Student: The target is a bacterial LysR substrate-binding domain-containing protein, possibly just one domain of it: MNHCIIQQRLRSMYPDLTVDLLLTDTTVDLFTERIDLAIRLGLLADSALIAQQLMQTRYFVCASPQYLKQKGHPKIPSDIENHNCLLFPLAGFRSKWRFRSSDREETEVSVQGHTIISNAIALQHCAIAGMGLALLPNWLIEDDLRDGRLVDVFSSYAVTATEFGTAAWLVYPSRAYVPLKVRVFIDFLKQVISG

The starting nanobody is: QVQLVESGGGLVQAGGSLRLSCAASGFTFPVWRMEWYRQAPGKEREGVASVYYFGHGTRYADSVKGRFTISRDNAKNTVYLQMNSLKPEDTAVYYCNVLTVIGMVPKLSYWGQGTQVTVSA

Structure prediction before any mutation:
């Protein structure tokens, strides 16, 4: 399963409105999956879909200081094989993390762990509790990094689960007519997203 | 319909106490963080206190540390601000701010209409 399907309702504005929303980091056929729109993390390939950038994202491999004291601080990305990883159930996040050094050398590291967490807030909490290494977005954890609840384990590297220079993209079928329910939801997202 | 209802504001003498509450309802996405902000006349809105869903990482502005306590009741989706030892400079409109998330997508931010707190000398 290479994607997580999230069904959300806009009950605050249109109580009976239902939109099928897909969160993914892979290419997806919206028609085969019967999805109204998708939020895709990573790079867009050429397609007939309409795509709008929602925001840029940055990711950090994080762990609590307590975890690092007990299990050691990884020095290079390949050291991750000696650590427990807390995995988000998107294909890239779950399987391979990508690292780019200051010398522009790029390395992929296969990651594994017995803990898969489909809620980013719970993933953050488990990392703070010292359960393992987690790949987390900057906006979620910047207070934790500032306050020392989490440590940026590979601070000399750029890290991603997809492609470098990553963004979150709103993707829906190209042309002709976007149904009203989909347009209303898109407008709602643009209005409430805060960076 | 998303609703944030602040209550508990009012007029109080210096040294007194107030307890603000903000009841949140109608959210379709998980609530990540709840915060209190305030804005005094002629000043910029400033953060007062924040708390995460799991209770970690409570934060306070330096000007209120030791006097104010933020807490939340996840079952009621309500955040509280206990304000003790109030000073005239605490006079402001206090706003509830609620942050939600969609998976790994950026935070969504919702603001209440505010409740007035006035501290007389």

Where do they meet?

Tutor: The binder's CDR3 lies on a hydrophobic surface including target L21, M55, F88, W139 and V192. CDR2 meets target I121, H125 and D143. Numbering is sequential along each chain, not by antibody convention. All structures and binding changes here come from computation, not experiment.

Student: What about the binder replacements V31→I and F54→N?

Tutor: V31 grazes target I121, while F54 rests against I121 and H125. The variant scores below the start, which remains the template, our best design so far. No reliable pose emerges, so contacts cannot explain why.

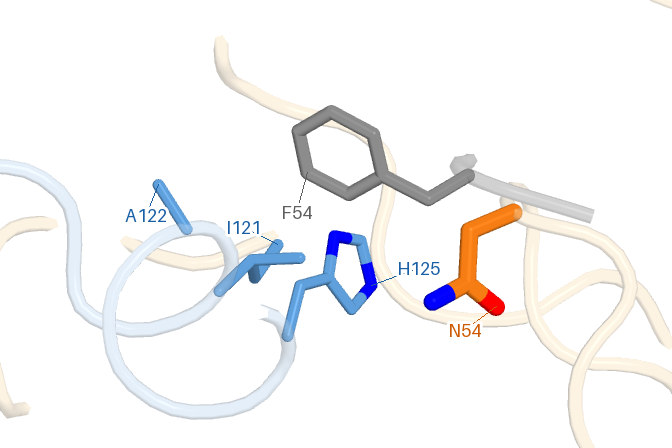
F54→N beside target I121, A122 and H125, with the old side chain gray, the new one orange and target residues blue. Throughout, dashed lines are the polar contacts of just the one model drawn; only those that persist from model to model count as bonds in the text.

Student: And I102→L with G103→L?

Tutor: I102 contacts target L21, and G103 lightly touches F88 and A120. Predicted affinity falls. The pose is too uncertain to suggest a cause.

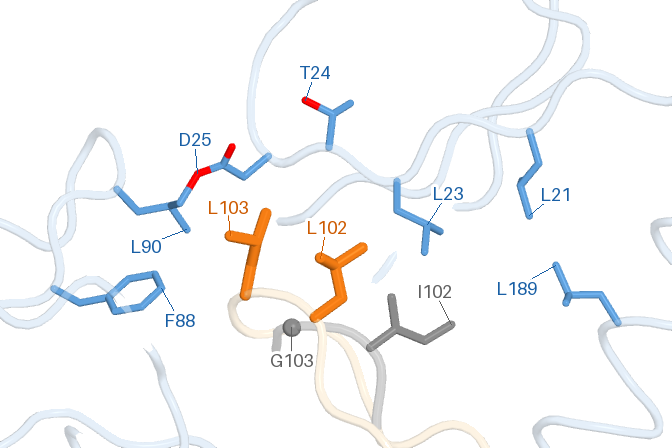
I102→L and G103→L near target L21, L23 and F88.

Student: How do Y52→E and L108→I fare?

Tutor: Y52 hydrogen-bonds to target D143, and L108 meets V192. This variant ranks better and becomes the template. I108 still meets V192, while E52 bonds to target Q124 and binder H56 to H125. These bonds may outweigh placing E52 near the acidic D143 and D144 and losing binder R59's salt bridge, though neither replacement is tested alone.

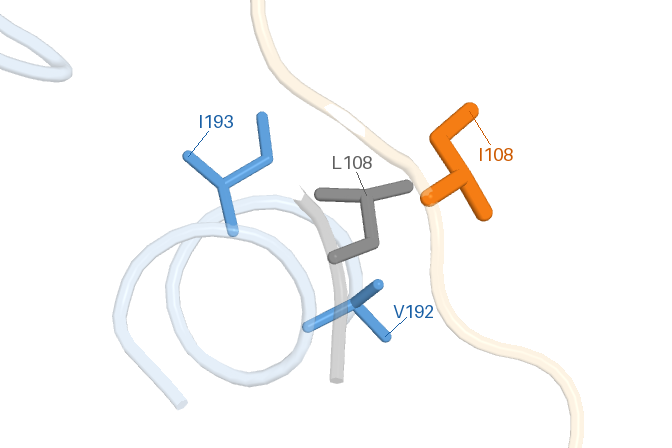
L108→I beside target V192 and I193.

Student: What does P106→G do?

Tutor: This CDR3 proline sits against target M55 and I193. Predicted affinity rises sharply, and the glycine is carried forward. It hardly touches the target, but binder Q1 now reaches target P15, and binder T28 engages R9 and R11. Perhaps a more flexible loop lets the whole nanobody settle better.

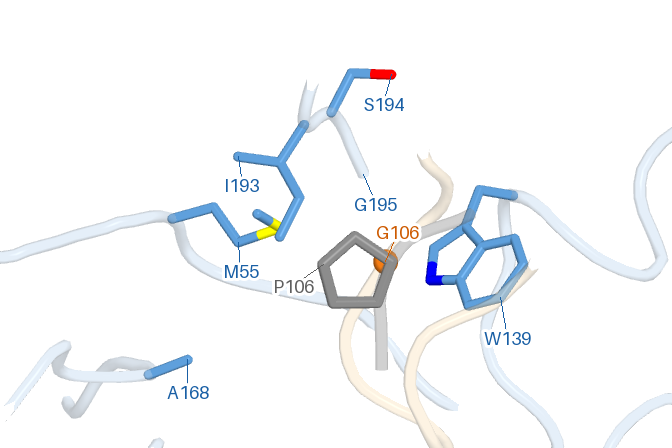
P106→G near target M55, W139 and I193.

Student: What about G106→K with Y110→H?

Tutor: G106 skims target M55; Y110 bonds to the backbone of target R11 and contacts M13 and F188. The pair is predicted to be harmful. K106 leans on M55, H110 only brushes target R9, and the pose shifts. Either lost flexibility or lost tyrosine contacts could be responsible.

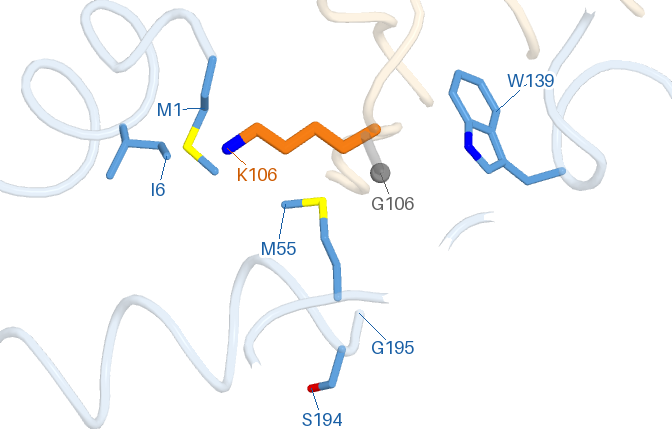
G106→K near target M55, W139 and S194.

Student: And I102→S with G103→D?

Tutor: I102 now nestles against target L10 and L23, and G103's backbone bonds to Q8. The variant scores far below the template. In a shifted pose, D103 meets target F88 but S102 has no stable partner, suggesting a lost hydrophobic anchor.

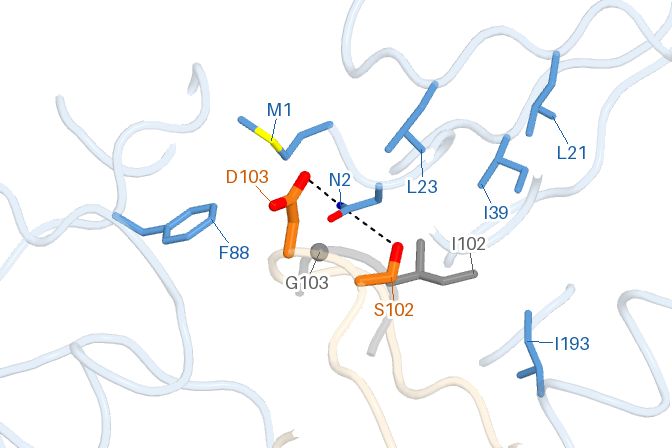
I102→S and G103→D near target L21, L23 and F88.

Student: What happens with T28→I in CDR1?

Tutor: T28 bonds to the backbone of target R9 and lies against R11. The replacement is predicted to impair binding severely. I28 contacts target F185 instead. Isoleucine has no hydroxyl to make that hydrogen bond, which probably matters.

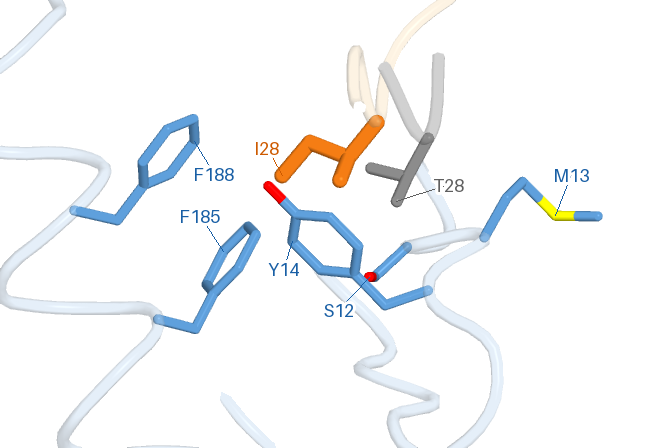
T28→I near target M13, F185 and F188, with the old binder laid onto the new pose.

Student: And E52→W?

Tutor: E52 bonds to target Q124, close to D143. Tryptophan ranks worse. It only grazes both residues, so removing the charge repulsion apparently fails to repay the lost hydrogen bond.

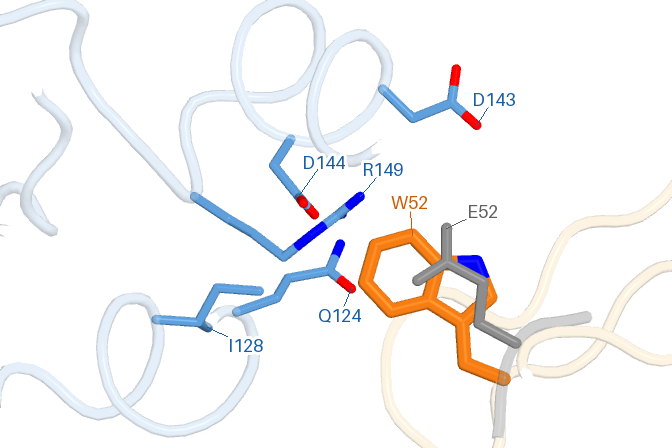
E52→W near target Q124, D143 and R149.

Student: How about F54→L with I108→L?

Tutor: F54 covers target I121 and H125, while I108 now sits among L10, L189, V192 and I193. Predicted affinity falls steeply. L54 loses I121 and L108 loses L10, suggesting that shape matters beyond hydrophobicity at one or both positions.

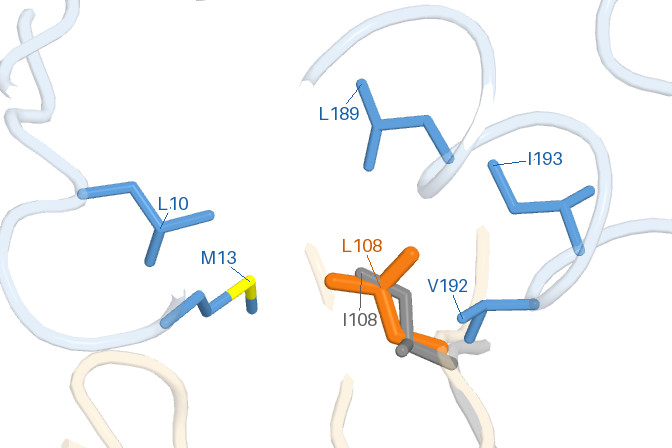
I108→L among target L10, L189, V192 and I193.

Student: And I102→T with I108→V?

Tutor: Both isoleucines touch target L10 and nearby hydrophobic residues. This pair scores below the template. The pose moves, leaving T102 against target N2 and V108 with only V192. The smaller side chains probably fill this surface less well.

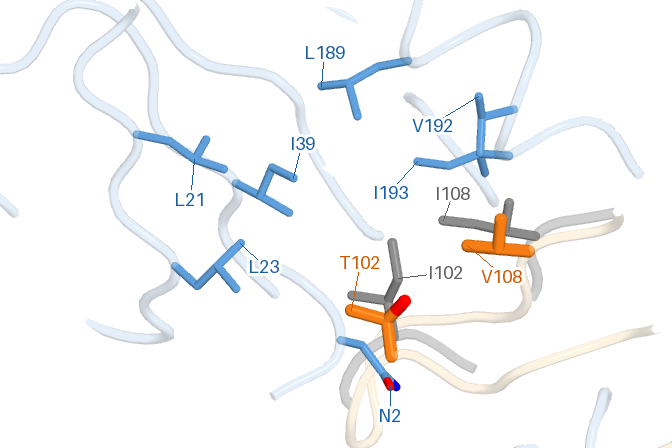
I102→T and I108→V near target N2, L23 and V192.

Student: What about F54→R with Y110→G?

Tutor: F54 contacts target I121 and H125; Y110 engages R11, M13 and F188. The variant ranks far worse. R54 retains only H125, and G110 makes no lasting contact. Lost aromatic packing is a plausible cause, though each ring's share is unknown.

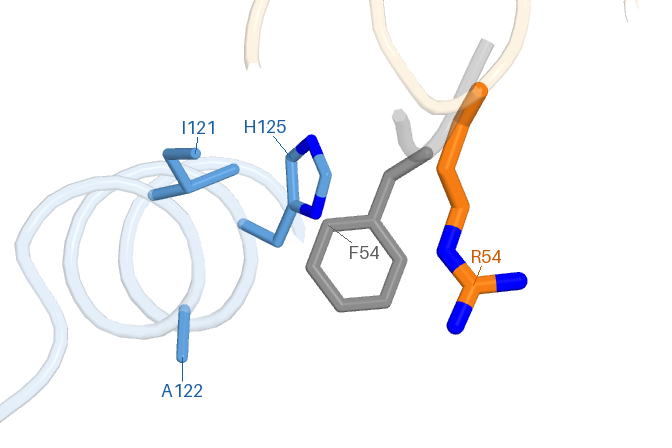
F54→R beside target I121, A122 and H125.

Student: How do F29→D and G103→D fare?

Tutor: F29 brushes target Q8, to which G103's backbone bonds. Together they are predicted to be helpful, and both enter the template. D29 remains peripheral. D103 keeps the Q8 bond, fits against target F88, N119 and A120, and hydrogen-bonds to A120's backbone. That makes D103 the likelier contributor and hints that serine was the trouble in its earlier pairing with I102→S.

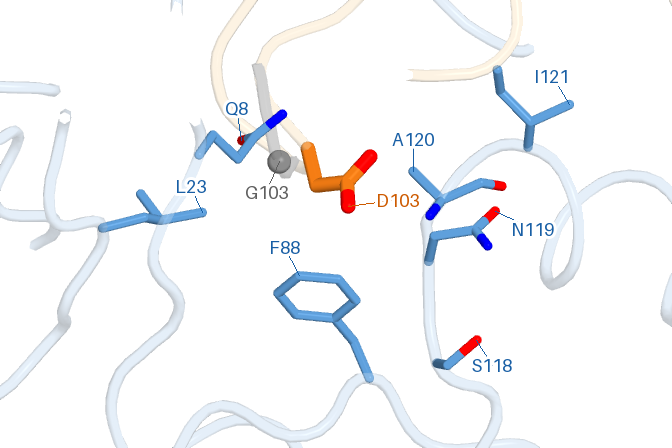
G103→D among target Q8, F88, N119 and A120.

Student: And P30→R with D103→E?

Tutor: P30 lightly touches target I121, and D103 holds the contacts just described. The pair is predicted to be harmless but no better, so the template stays. R30 rests on I121, and E103 preserves the bonds to Q8 and A120, suggesting that either acidic side chain fits.

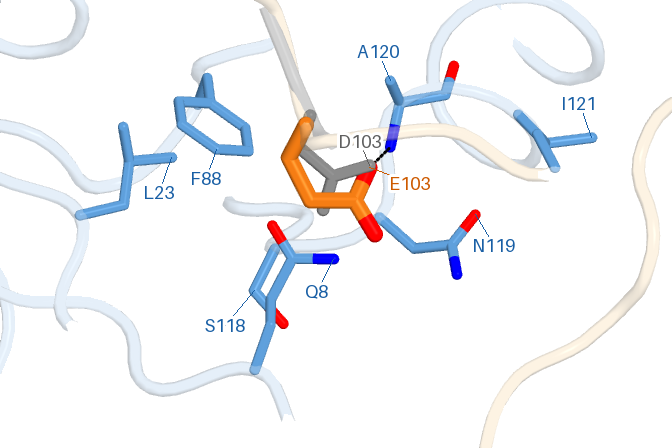
D103→E among target Q8, F88, N119 and A120.

Student: What about restoring starting residues with D103→G and G106→P?

Tutor: D103 engages target F88, N119 and A120, while G106 skims M55. This is predicted to be very harmful. G103 makes only faint contact, and P106 presses on target M55 and A168. Proline again touches more than glycine in a poorer design, consistent with a backbone penalty, although losing aspartate may also contribute.

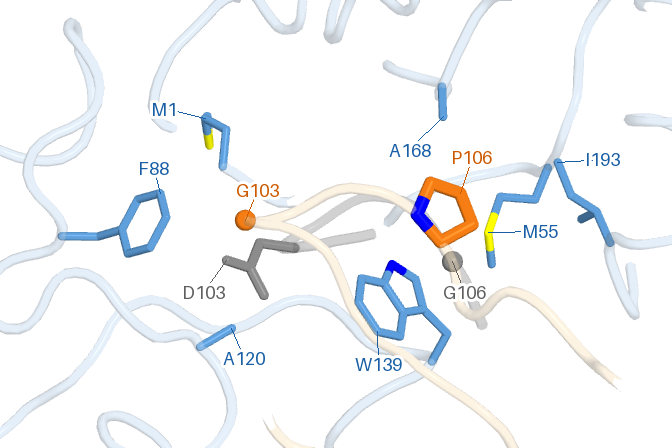
D103→G and G106→P near target M55, F88, A120 and A168.

Student: And G26→R with D103→S?

Tutor: G26's backbone bonds to target R11, and D103 bonds to Q8 and A120. Predicted affinity falls. R26 has no steady partner and S103 makes only glancing contacts, so lost hydrogen bonds at either position could explain it.

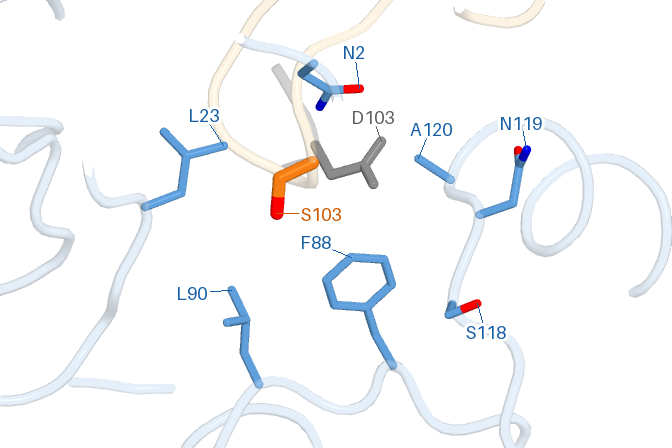
D103→S near target F88, N119 and A120.

Student: Which design comes out best overall?

Tutor: The template carrying F29→D, Y52→E, G103→D, P106→G and L108→I. It ranks far better than the start and has a confidently predicted interface: QVQLVESGGGLVQAGGSLRLSCAASGFTDPVWRMEWYRQAPGKEREGVASVEYFGHGTRYADSVKGRFTISRDNAKNTVYLQMNSLKPEDTAVYYCNVLTVIDMVGKISYWGQGTQVTVSA

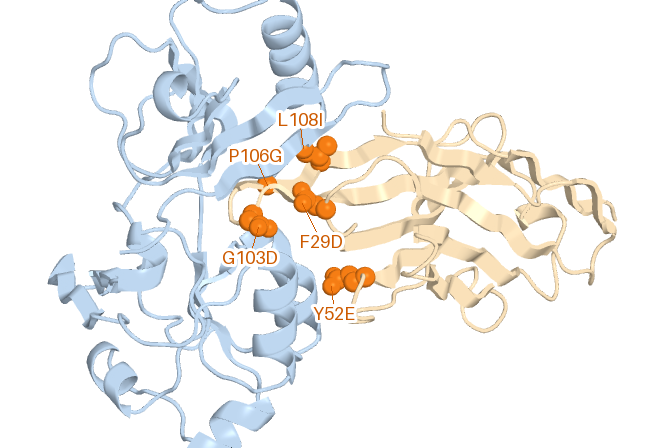
The final complex, with the target pale blue, the binder pale orange and side chains that differ from the start as orange spheres.

Student: So what does this target want from a binder?

Tutor: The predictions favor a largely hydrophobic CDR3, with I102 against target L10, L21 and I39, and I108 against L189, V192 and I193. They favor glycine at binder position 106, probably for flexibility, and an acidic residue at 103 to reach target A120's backbone.

Around that core, they favor the binder's aromatic F54 and Y110, a hydrogen-bond partner for target Q124 such as E52, and threonine over isoleucine at 28. Binder W32, V101, M104 and V105 also supply packing, and R33 forms a salt bridge with target D143, though no variant tests them.

Avoid proline at 106 and tryptophan at 52. On the less certain evidence of paired replacements, also avoid small polar residues at 102, shrinking or reshaping I108, and removing the rings at 54 and 110.